Ranking antibody variants against a DUF3791 protein

Our target was a DUF3791 domain-containing protein from Bacillota. The site combined a helical surface, rich in aromatic and basic side chains, with the loop at the protein's C-terminus. The binder was an antibody Fv with a heavy chain (HC) and a light chain (LC), each numbered sequentially. All structures and binding effects here were computed rather than measured.

The target sequence: MLSVRSVGKKCRKNGEESDERTEKKISFTVACVNEFARRHNIGIQESFRYLFRFKGIDFIKENYEVEHTLDFETIVEDFGILCRKNGGIL

The starting antibody: VH: QVQLVQSGAEVKKPGASVKVSCKASGYTFLNYVINWMRQAPGQGLEWMGWIYPSKGYTTYADKFQGRVTFTLDTSISTAYMELSRLRSDDTAVYYCARQDVFTPEGLDYWGQGTLVTVSS VL: DVVMTQSPLSLPVTLGQPASISCRSSQSLVYSDGETGLHWYLQKPGQSPQLLIYLVSNRASGVPDRFSGSGSGTDFTLKISRVEAEDVGVYYCMQALQAPYTFGQGTKLEIK

This is the structural model for those sequences.
């Protein structure tokens, strides 16, 4: 899955999160799922299902502002810690 | 075919340690968690913790804090449970059971059990 | 810790009749994806436990369709539509939502 952090800009609409920012969050989430899959040598669908079940997807959404500034080794470690606190094993 | 084969029965004195082995076959050892349970005579099942072979991650039930250790020998697909400072109320059948890491669909295969008797 | 409570603890049943076992958890067992971490095991006399039902309602491989599971949230039921002699043993529910994994006390099913 291609990273889209550098996707082009759009003018912001008043009072709402921009389409560009929503796209960046979606792209970041996809990148996180892919990188977690790679780190654990599992399929992308398994990675998403795991992260979804154990609050990993919620963590990505809630902590986007900090997490998207980190390297993926750190991000995947944070997923591991967070998911294990919520019933996960990876 | 999936199989978990445990070591034989043990008789121990209070204060000793016991190490029970659980040898896995018929599946990829690294892909499944090994859980440990015990069952005192005439009693229900009690979870002791798990170990994930791929990473060596462990979780222990608080009740066994400081007394139980899970280890592995991945070259022979074997998990070990060591319980130290044994007491008479540690007399139980000890079980290993596997659990899928990705789709945790319960404990699908169990070892035959290992009776540990602790008597003065 | 999540407390699992089963009832009844002793269940005498006439061959061919239905049986029902209740399991209640002290908190919701629902994962973030909407699945529920509740499983059922049967321990036949002198044997290791065996998985019967996983994630509330899914039969494990080789389990006859006379066994069914249902429930949601905190209240769960295992049903046997027609009890056979081979169904004798102790039935346990277990939660695997979070560590420590916990079992109900067990329900001993006997033929009367």
């Amino acid at each position: 899955m291609l990273s889209v952090r550098s996707v082009g800009k759009k003018c912001r609409k008043n009072g709402e999160e921009s389409d560009e920012r929503t796209e960046k969050k979606i792209s970041f989430t996809v990148a996180c799922v892919n990188e977690f899959a790679r780190r654990h040598n599992i399929g992308i669908q398994e990675s998403f299902r795991y992260l979804f079940r154990f609050k990993g997807i919620d963590f990505i959404k809630e902590n986007y502002e900090v997490e998207h500034t980190l390297d993926f080794e750190t991000i995947v470690e944070d997923f591991g810690i967070l998911c294990r606190k919520n019933g996960g094993i990876l | 075919q999936v199989q978990l084969v445990q070591s034989g029965a043990e008789v121990k004195k209070p204060g000793a340690s016991v190490k029970v082995s659980c040898k896995a076959s018929g599946y990829t050892f690294l892909n499944y968690v090994i859980n440990w349970m015990r069952q005192a005579p005439g009693q229900g099942l009690e979870w002791m913790g798990w170990i994930y072979p791929s990473k060596g991650y462990t979780t222990y039930a608080d009740k066994f804090q400081g007394r139980v250790t899970f280890t592995l020998d991945t070259s022979i697909s074997t998990a070990y449970m060591e319980l130290s400072r044994l007491r008479s109320d540690d007399t139980a059948v000890y079980y290993c059971a596997r659990q899928d890491v990705f789709t945790p669909e319960g404990l699908d295969y169990w070892g035959q059990g290992t009776l540990v008797t602790v008597s003065s | 810790d999540v407390v699992m409570t089963q009832s009844p603890l002793s269940l005498p049943v006439t061959l061919g009749q239905p049986a029902s076992i209740s399991c209640r958890s002290s908190q919701s067992l629902v994962y973030s994806d909407g699945e529920t971490g509740l499983h059922w095991y049967l321990q036949k006399p002198g044997q290791s436990p065996q998985l019967l039902i996983y994630l509330v309602s899914n039969r494990a491989s080789g389990v006859p369709d006379r066994f069914s599971g249902s429930g949601s949230g905190t209240d769960f039921t295992l049903k046997i539509s027609r009890v056979e002699a081979e169904d004798v043993g102790v039935y346990y529910c277990m939660q695997a939502l979070q560590a420590p994994y916990t079992f109900g006390q067990g329900t001993k099913l006997e033929i009367k």

At the outset, HC Val33, Trp50, Tyr52 and Val101 gathered around the target's last two residues, Ile89 and Leu90, while CDR-L1 lay against target Phe52, Arg53 and Phe54. Each step mutated the best design so far, called the baseline. From here on, residues without an HC or LC label belong to the target.

1. From what the model said, HC proline 104 to glutamate likely enhanced binding. This CDR-H3 proline had rested on Phe54, whereas glutamate formed salt bridges with Arg49 and Arg53. The neighbouring backbone also hydrogen-bonded to Arg53, and HC Phe102 reached Tyr50. Those gains apparently outweighed some lost packing on Ile89 and Leu90, and the variant became the baseline.

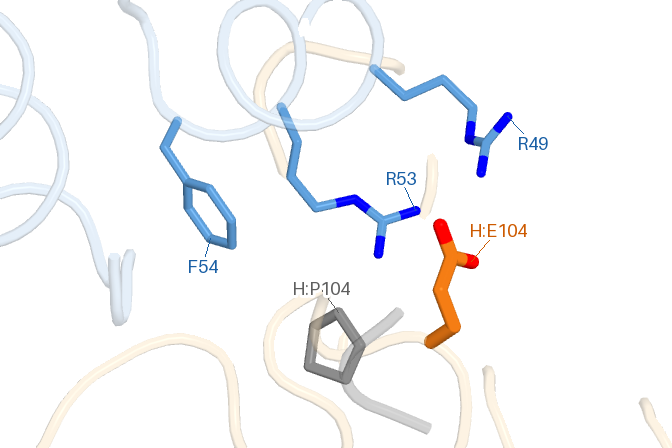
HC proline 104 to glutamate, with the old side chain gray, the new one orange, and target Arg49, Arg53 and Phe54 blue. Throughout, dashed lines are the polar contacts of just the one model drawn; some don't hold up in repeat predictions, and the text doesn't count them.

2. The predicted affinity class for HC glutamate 104 to valine with LC leucine 97 to phenylalanine was severely compromised. Valine could not keep the salt bridges, and phenylalanine added bulk where CDR-L3 had grazed Asn86 and Gly87. The complex could not be modelled reliably, so neither mutation could be singled out. Both were dropped.

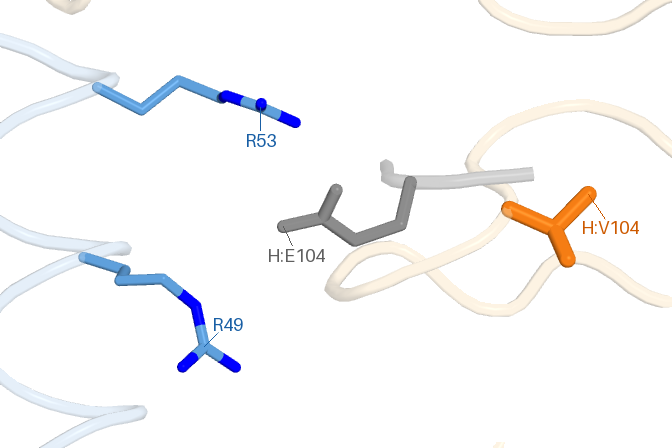
HC glutamate 104 to valine, overlaid on the earlier design's pose, with target Arg49 and Arg53.

3. Next came HC tyrosine 52 to arginine, and the predicted call was sharply reduced binding. The CDR-H2 ring had lain against Ile89 and Leu90, and with arginine no convincing binding arrangement emerged. A charged group probably suited that hydrophobic pair poorly, and tyrosine stayed.

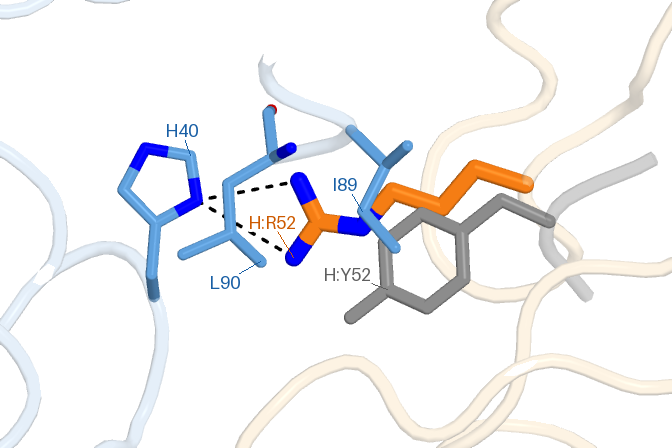
HC tyrosine 52 to arginine, with target His40, Ile89 and Leu90.

4. With HC valine 33 to alanine installed, the antibody was predicted to be a far inferior binder. This CDR-H1 valine had contacted Ile89, and the variant could not be placed with confidence. Shortening the side chain may have left Ile89 poorly supported in this particular background. The baseline held.

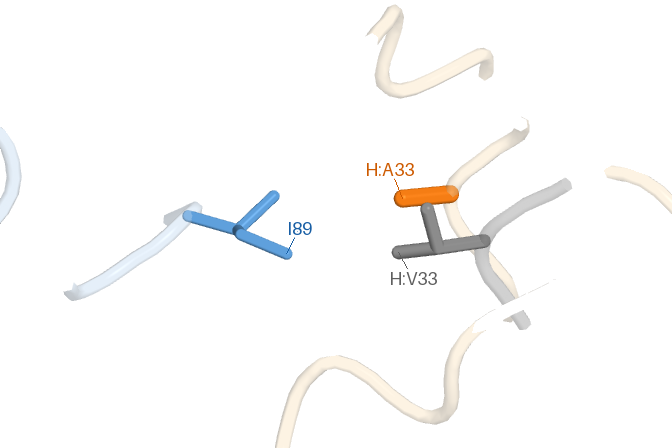
HC valine 33 to alanine, with target Ile89.

5. According to the model, HC phenylalanine 102 to threonine with LC leucine 97 to phenylalanine likely diminished binding. HC Phe102 had covered Ile42, Glu46 and Tyr50 and made a backbone hydrogen bond to Arg53, while threonine kept only Ile42. LC Phe97 merely brushed Gly87. Lost packing may have contributed, but the mutations were not separated, and neither was kept.

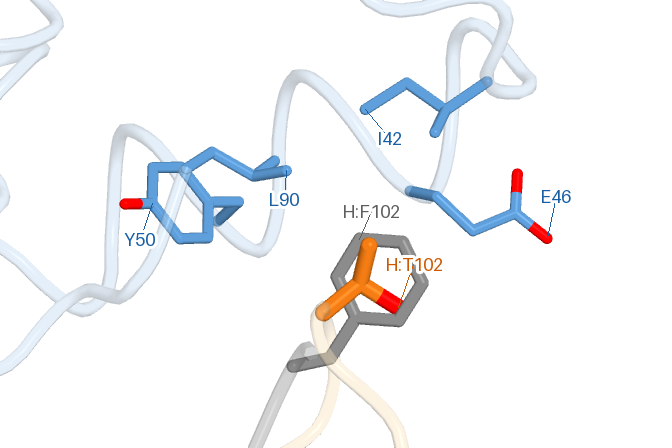
HC phenylalanine 102 to threonine, with target Ile42, Glu46, Tyr50 and Leu90.

6. For HC aspartate 100 to glycine, computed affinity was compromised. The aspartate had hardly reached Ile89, yet without it HC Thr103 lost its hold on Arg53 and Phe54, and LC Ser32 its hydrogen bond to the Lys55 backbone. Glycine perhaps made CDR-H3 too flexible, and aspartate remained.

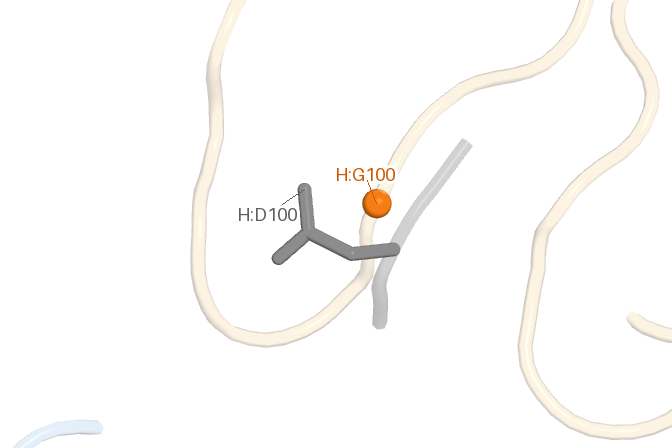
HC aspartate 100 to glycine, with no target residue near enough to draw.

7. This step combined HC valine 33 to alanine, HC phenylalanine 102 to threonine and HC glutamate 104 to valine, and the predicted call was enhanced binding. HC Val104 settled against Phe54 and Ile89, while HC Glu105 took over a salt bridge to Arg53. HC Ala33 still met Ile89, HC Val101 regained it, and HC Thr102 made only glancing contacts. Each mutation had appeared in a losing variant, so their effects seemed to depend on context. Together they perhaps let CDR-H3 satisfy both the hydrophobic patch and the arginine. All three entered the baseline.

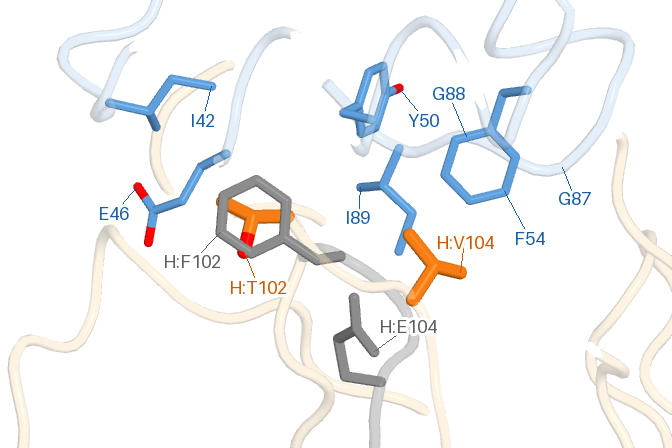
HC phenylalanine 102 to threonine and HC glutamate 104 to valine, with target residues including Ile42, Tyr50, Phe54 and Ile89.

8. With HC valine 104 to proline, LC tyrosine 31 to histidine and LC aspartate 33 to phenylalanine installed, the antibody was expected to bind far less well. The original side chains had covered Phe52, Arg53, Phe54 and Ile89, with the aspartate salt-bridged to Arg53. No dependable complex emerged, plausibly because packing and charge pairing were disturbed together. The set was discarded.

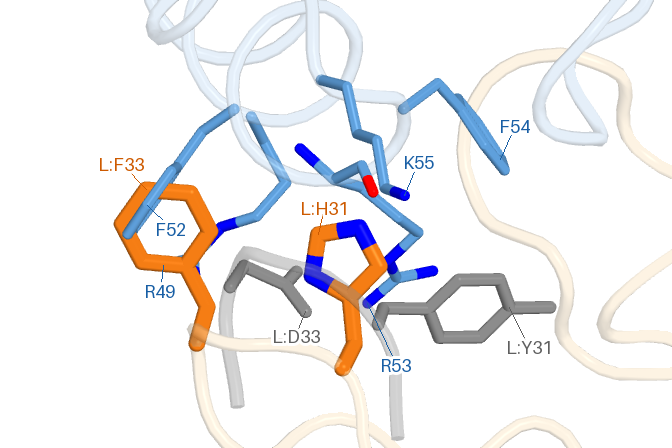
LC aspartate 33 to phenylalanine and LC tyrosine 31 to histidine, overlaid on the earlier design's pose, near target Phe52, Arg53 and Phe54.

9. The model indicated that HC tyrosine 52 to leucine, LC serine 32 to glycine and LC aspartate 33 to glycine likely diminished binding greatly. Leucine still reached Ile89 and Leu90, and LC Gly32 kept the backbone hydrogen bond to Arg53. However, Arg53 lost its salt bridges to LC Asp33 and HC Glu105, and a new one between LC Glu35 and Arg49 apparently did not compensate. The baseline stood.

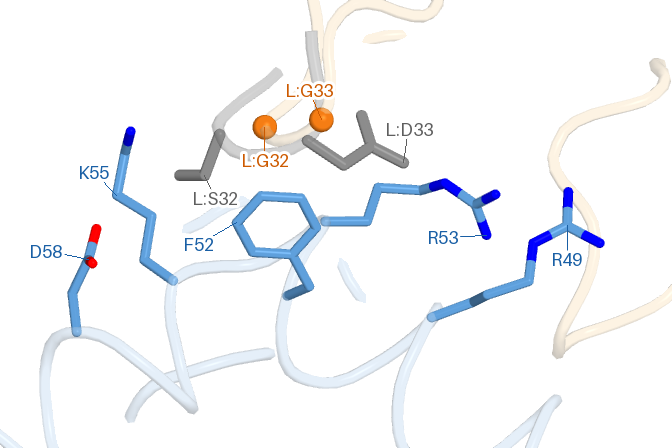
LC serine 32 to glycine and LC aspartate 33 to glycine, near target Arg49, Phe52 and Arg53.

10. The predicted affinity class for LC serine 32 to glycine alone was essentially unaltered. Its hydrogen bond to Arg53 ran between backbones and survived removal of the side chain. That pointed to the other two mutations as the likelier cause of the preceding loss. Serine was retained.

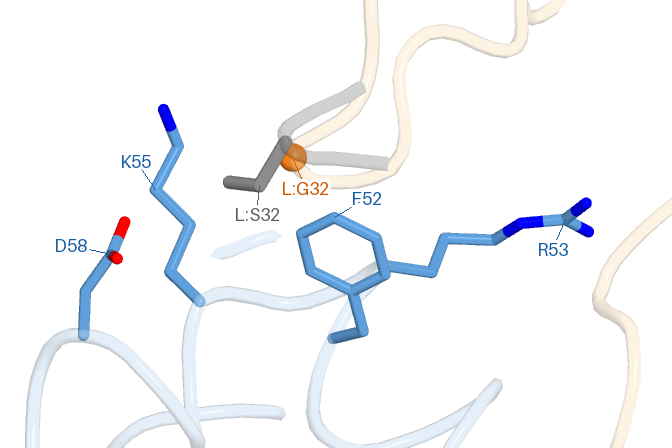
LC serine 32 to glycine, with target Phe52, Arg53, Lys55 and Asp58.

11. For HC valine 101 to tyrosine, the predicted call was greatly reduced binding. Both side chains sat against Ile89 and Leu90, and HC Thr102 even gained packing on Ile42, so the contacts did not explain the result. The larger ring may have strained the loop. Valine stayed.

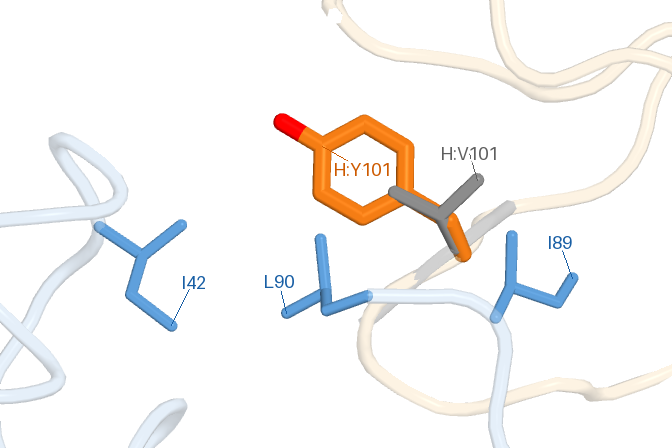
HC valine 101 to tyrosine, with target Ile42, Ile89 and Leu90.

12. Carrying HC lysine 55 to histidine, HC threonine 102 to valine and LC serine 32 to glutamate, the antibody was modelled as an inferior binder. Where lysine had skimmed His40, histidine hydrogen-bonded to the Ile89 backbone and met Leu90, while valine contacted Glu46. The glutamate lay along Phe52, Arg53 and Lys55, but lacked serine's backbone bond and approached Asp58. Repulsion there may have outweighed the gains, and none of the three was kept.

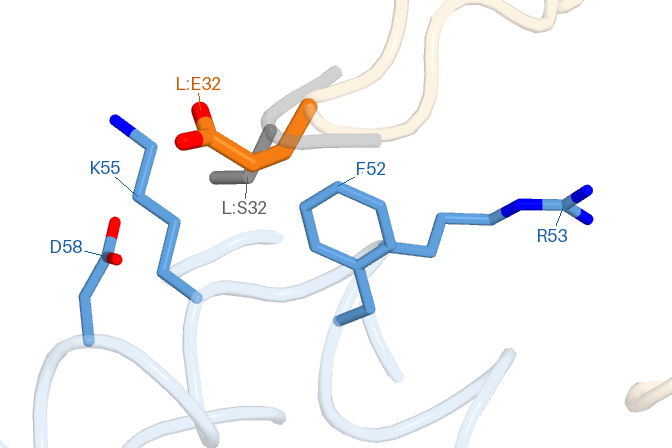
LC serine 32 to glutamate, with target Phe52, Arg53, Lys55 and Asp58.

13. From what the model said, returning HC valine 104 to proline likely diminished binding. Proline kept Phe54 but exchanged Ile89 for Arg53, which lost its hydrogen bond with the HC Thr103 backbone and its salt bridge with HC Glu105. The rigid ring probably hindered the loop from bonding to that arginine, consistent with the first step. Valine remained.

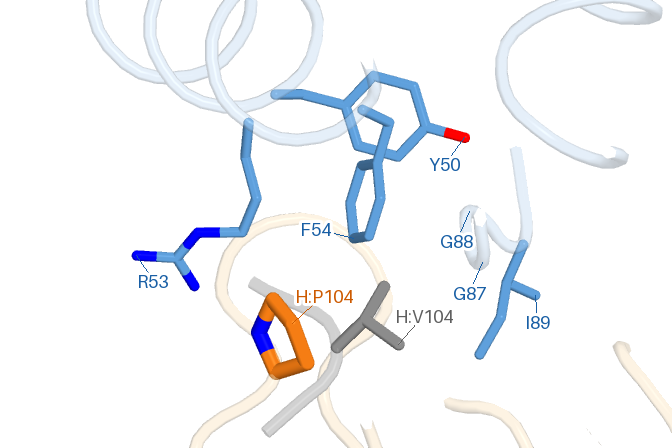
HC valine 104 to proline, with target residues including Arg53, Phe54 and Ile89.

14. Predicted affinity for LC tyrosine 31 to lysine was compromised. Tyrosine had spanned Arg53 and Phe54, whereas lysine gave up Phe54 and put a positive charge beside Arg53. LC Ser32 also shifted its hydrogen bonding away from that arginine. Repulsion and lost aromatic packing were both plausible causes, and the baseline held.

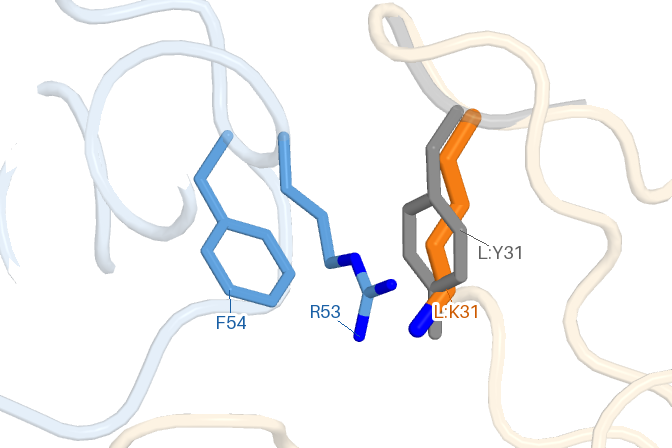
LC tyrosine 31 to lysine, with target Arg53 and Phe54.

15. Then came HC tryptophan 50 to valine with HC threonine 103 to tyrosine, and the predicted call was much weaker binding. Tryptophan had pressed against Ile89, while valine made no lasting contact. Tyrosine kept the backbone bond to Arg53 and reached Arg49, but the HC Glu105 salt bridge disappeared. Losing the large ring was a reasonable suspect, though untested alone. Both mutations were dropped.

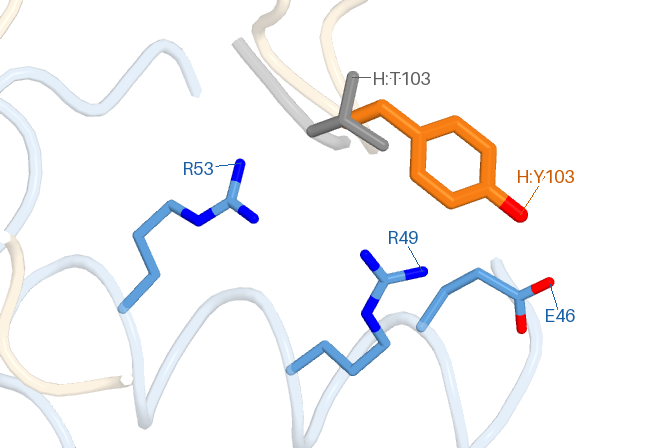
HC threonine 103 to tyrosine, with target Glu46, Arg49 and Arg53.

16. With HC lysine 55 to arginine and LC leucine 97 to histidine installed, the antibody was predicted to be a superior binder. Lysine had only skimmed His40, and arginine sat near the similarly charged Arg39. Histidine, like leucine, just grazed Asn86 and Gly87. These contacts did not account for the gain, and neither mutation could be credited alone. Both were carried forward.

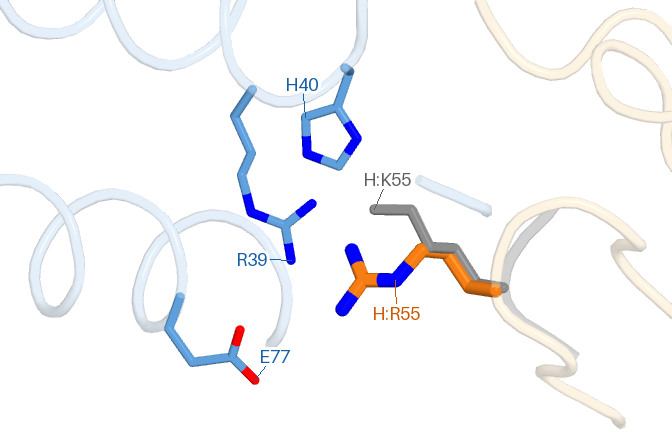
HC lysine 55 to arginine, with target Arg39, His40 and Glu77.

That last variant was the best overall, with a confidently modelled interface and predicted binding far better than the start. It differed from the start by HC Ala33, HC Arg55, HC Thr102, HC Val104 and LC His97.

Its sequence: VH: QVQLVQSGAEVKKPGASVKVSCKASGYTFLNYAINWMRQAPGQGLEWMGWIYPSRGYTTYADKFQGRVTFTLDTSISTAYMELSRLRSDDTAVYYCARQDVTTVEGLDYWGQGTLVTVSS VL: DVVMTQSPLSLPVTLGQPASISCRSSQSLVYSDGETGLHWYLQKPGQSPQLLIYLVSNRASGVPDRFSGSGSGTDFTLKISRVEAEDVGVYYCMQAHQAPYTFGQGTKLEIK

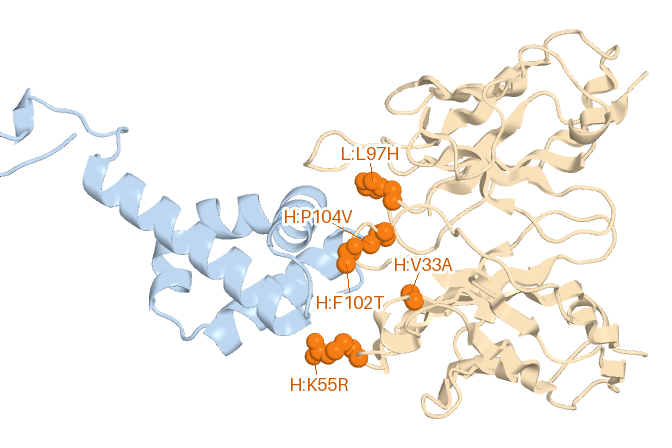
The final complex, with the target pale blue, the binder pale orange, and side chains that differ from the start as orange spheres.

So what did this target want? Around Ile89 and Leu90, the predictions favored a closely fitted hydrophobic cradle: aromatic rings at HC 50 and HC 52, and compact valines at HC 101 and HC 104. Alanine at HC 33 was favored only alongside the CDR-H3 changes. Around Arg53 and Phe54, they favored acidic partners at LC 33 and HC 105, tyrosine at LC 31, and backbone hydrogen bonds from LC 32 and HC 103.

The predictions argued against positive charge at HC 52 or LC 31, a bulky ring at HC 101, and glycine at HC 100 or proline at HC 104. More tentatively, since these came only in combinations, they disfavored shrinking HC Trp50, removing the charge of LC Asp33, phenylalanine at LC 97, and an acid at LC 32 near the target's Asp58.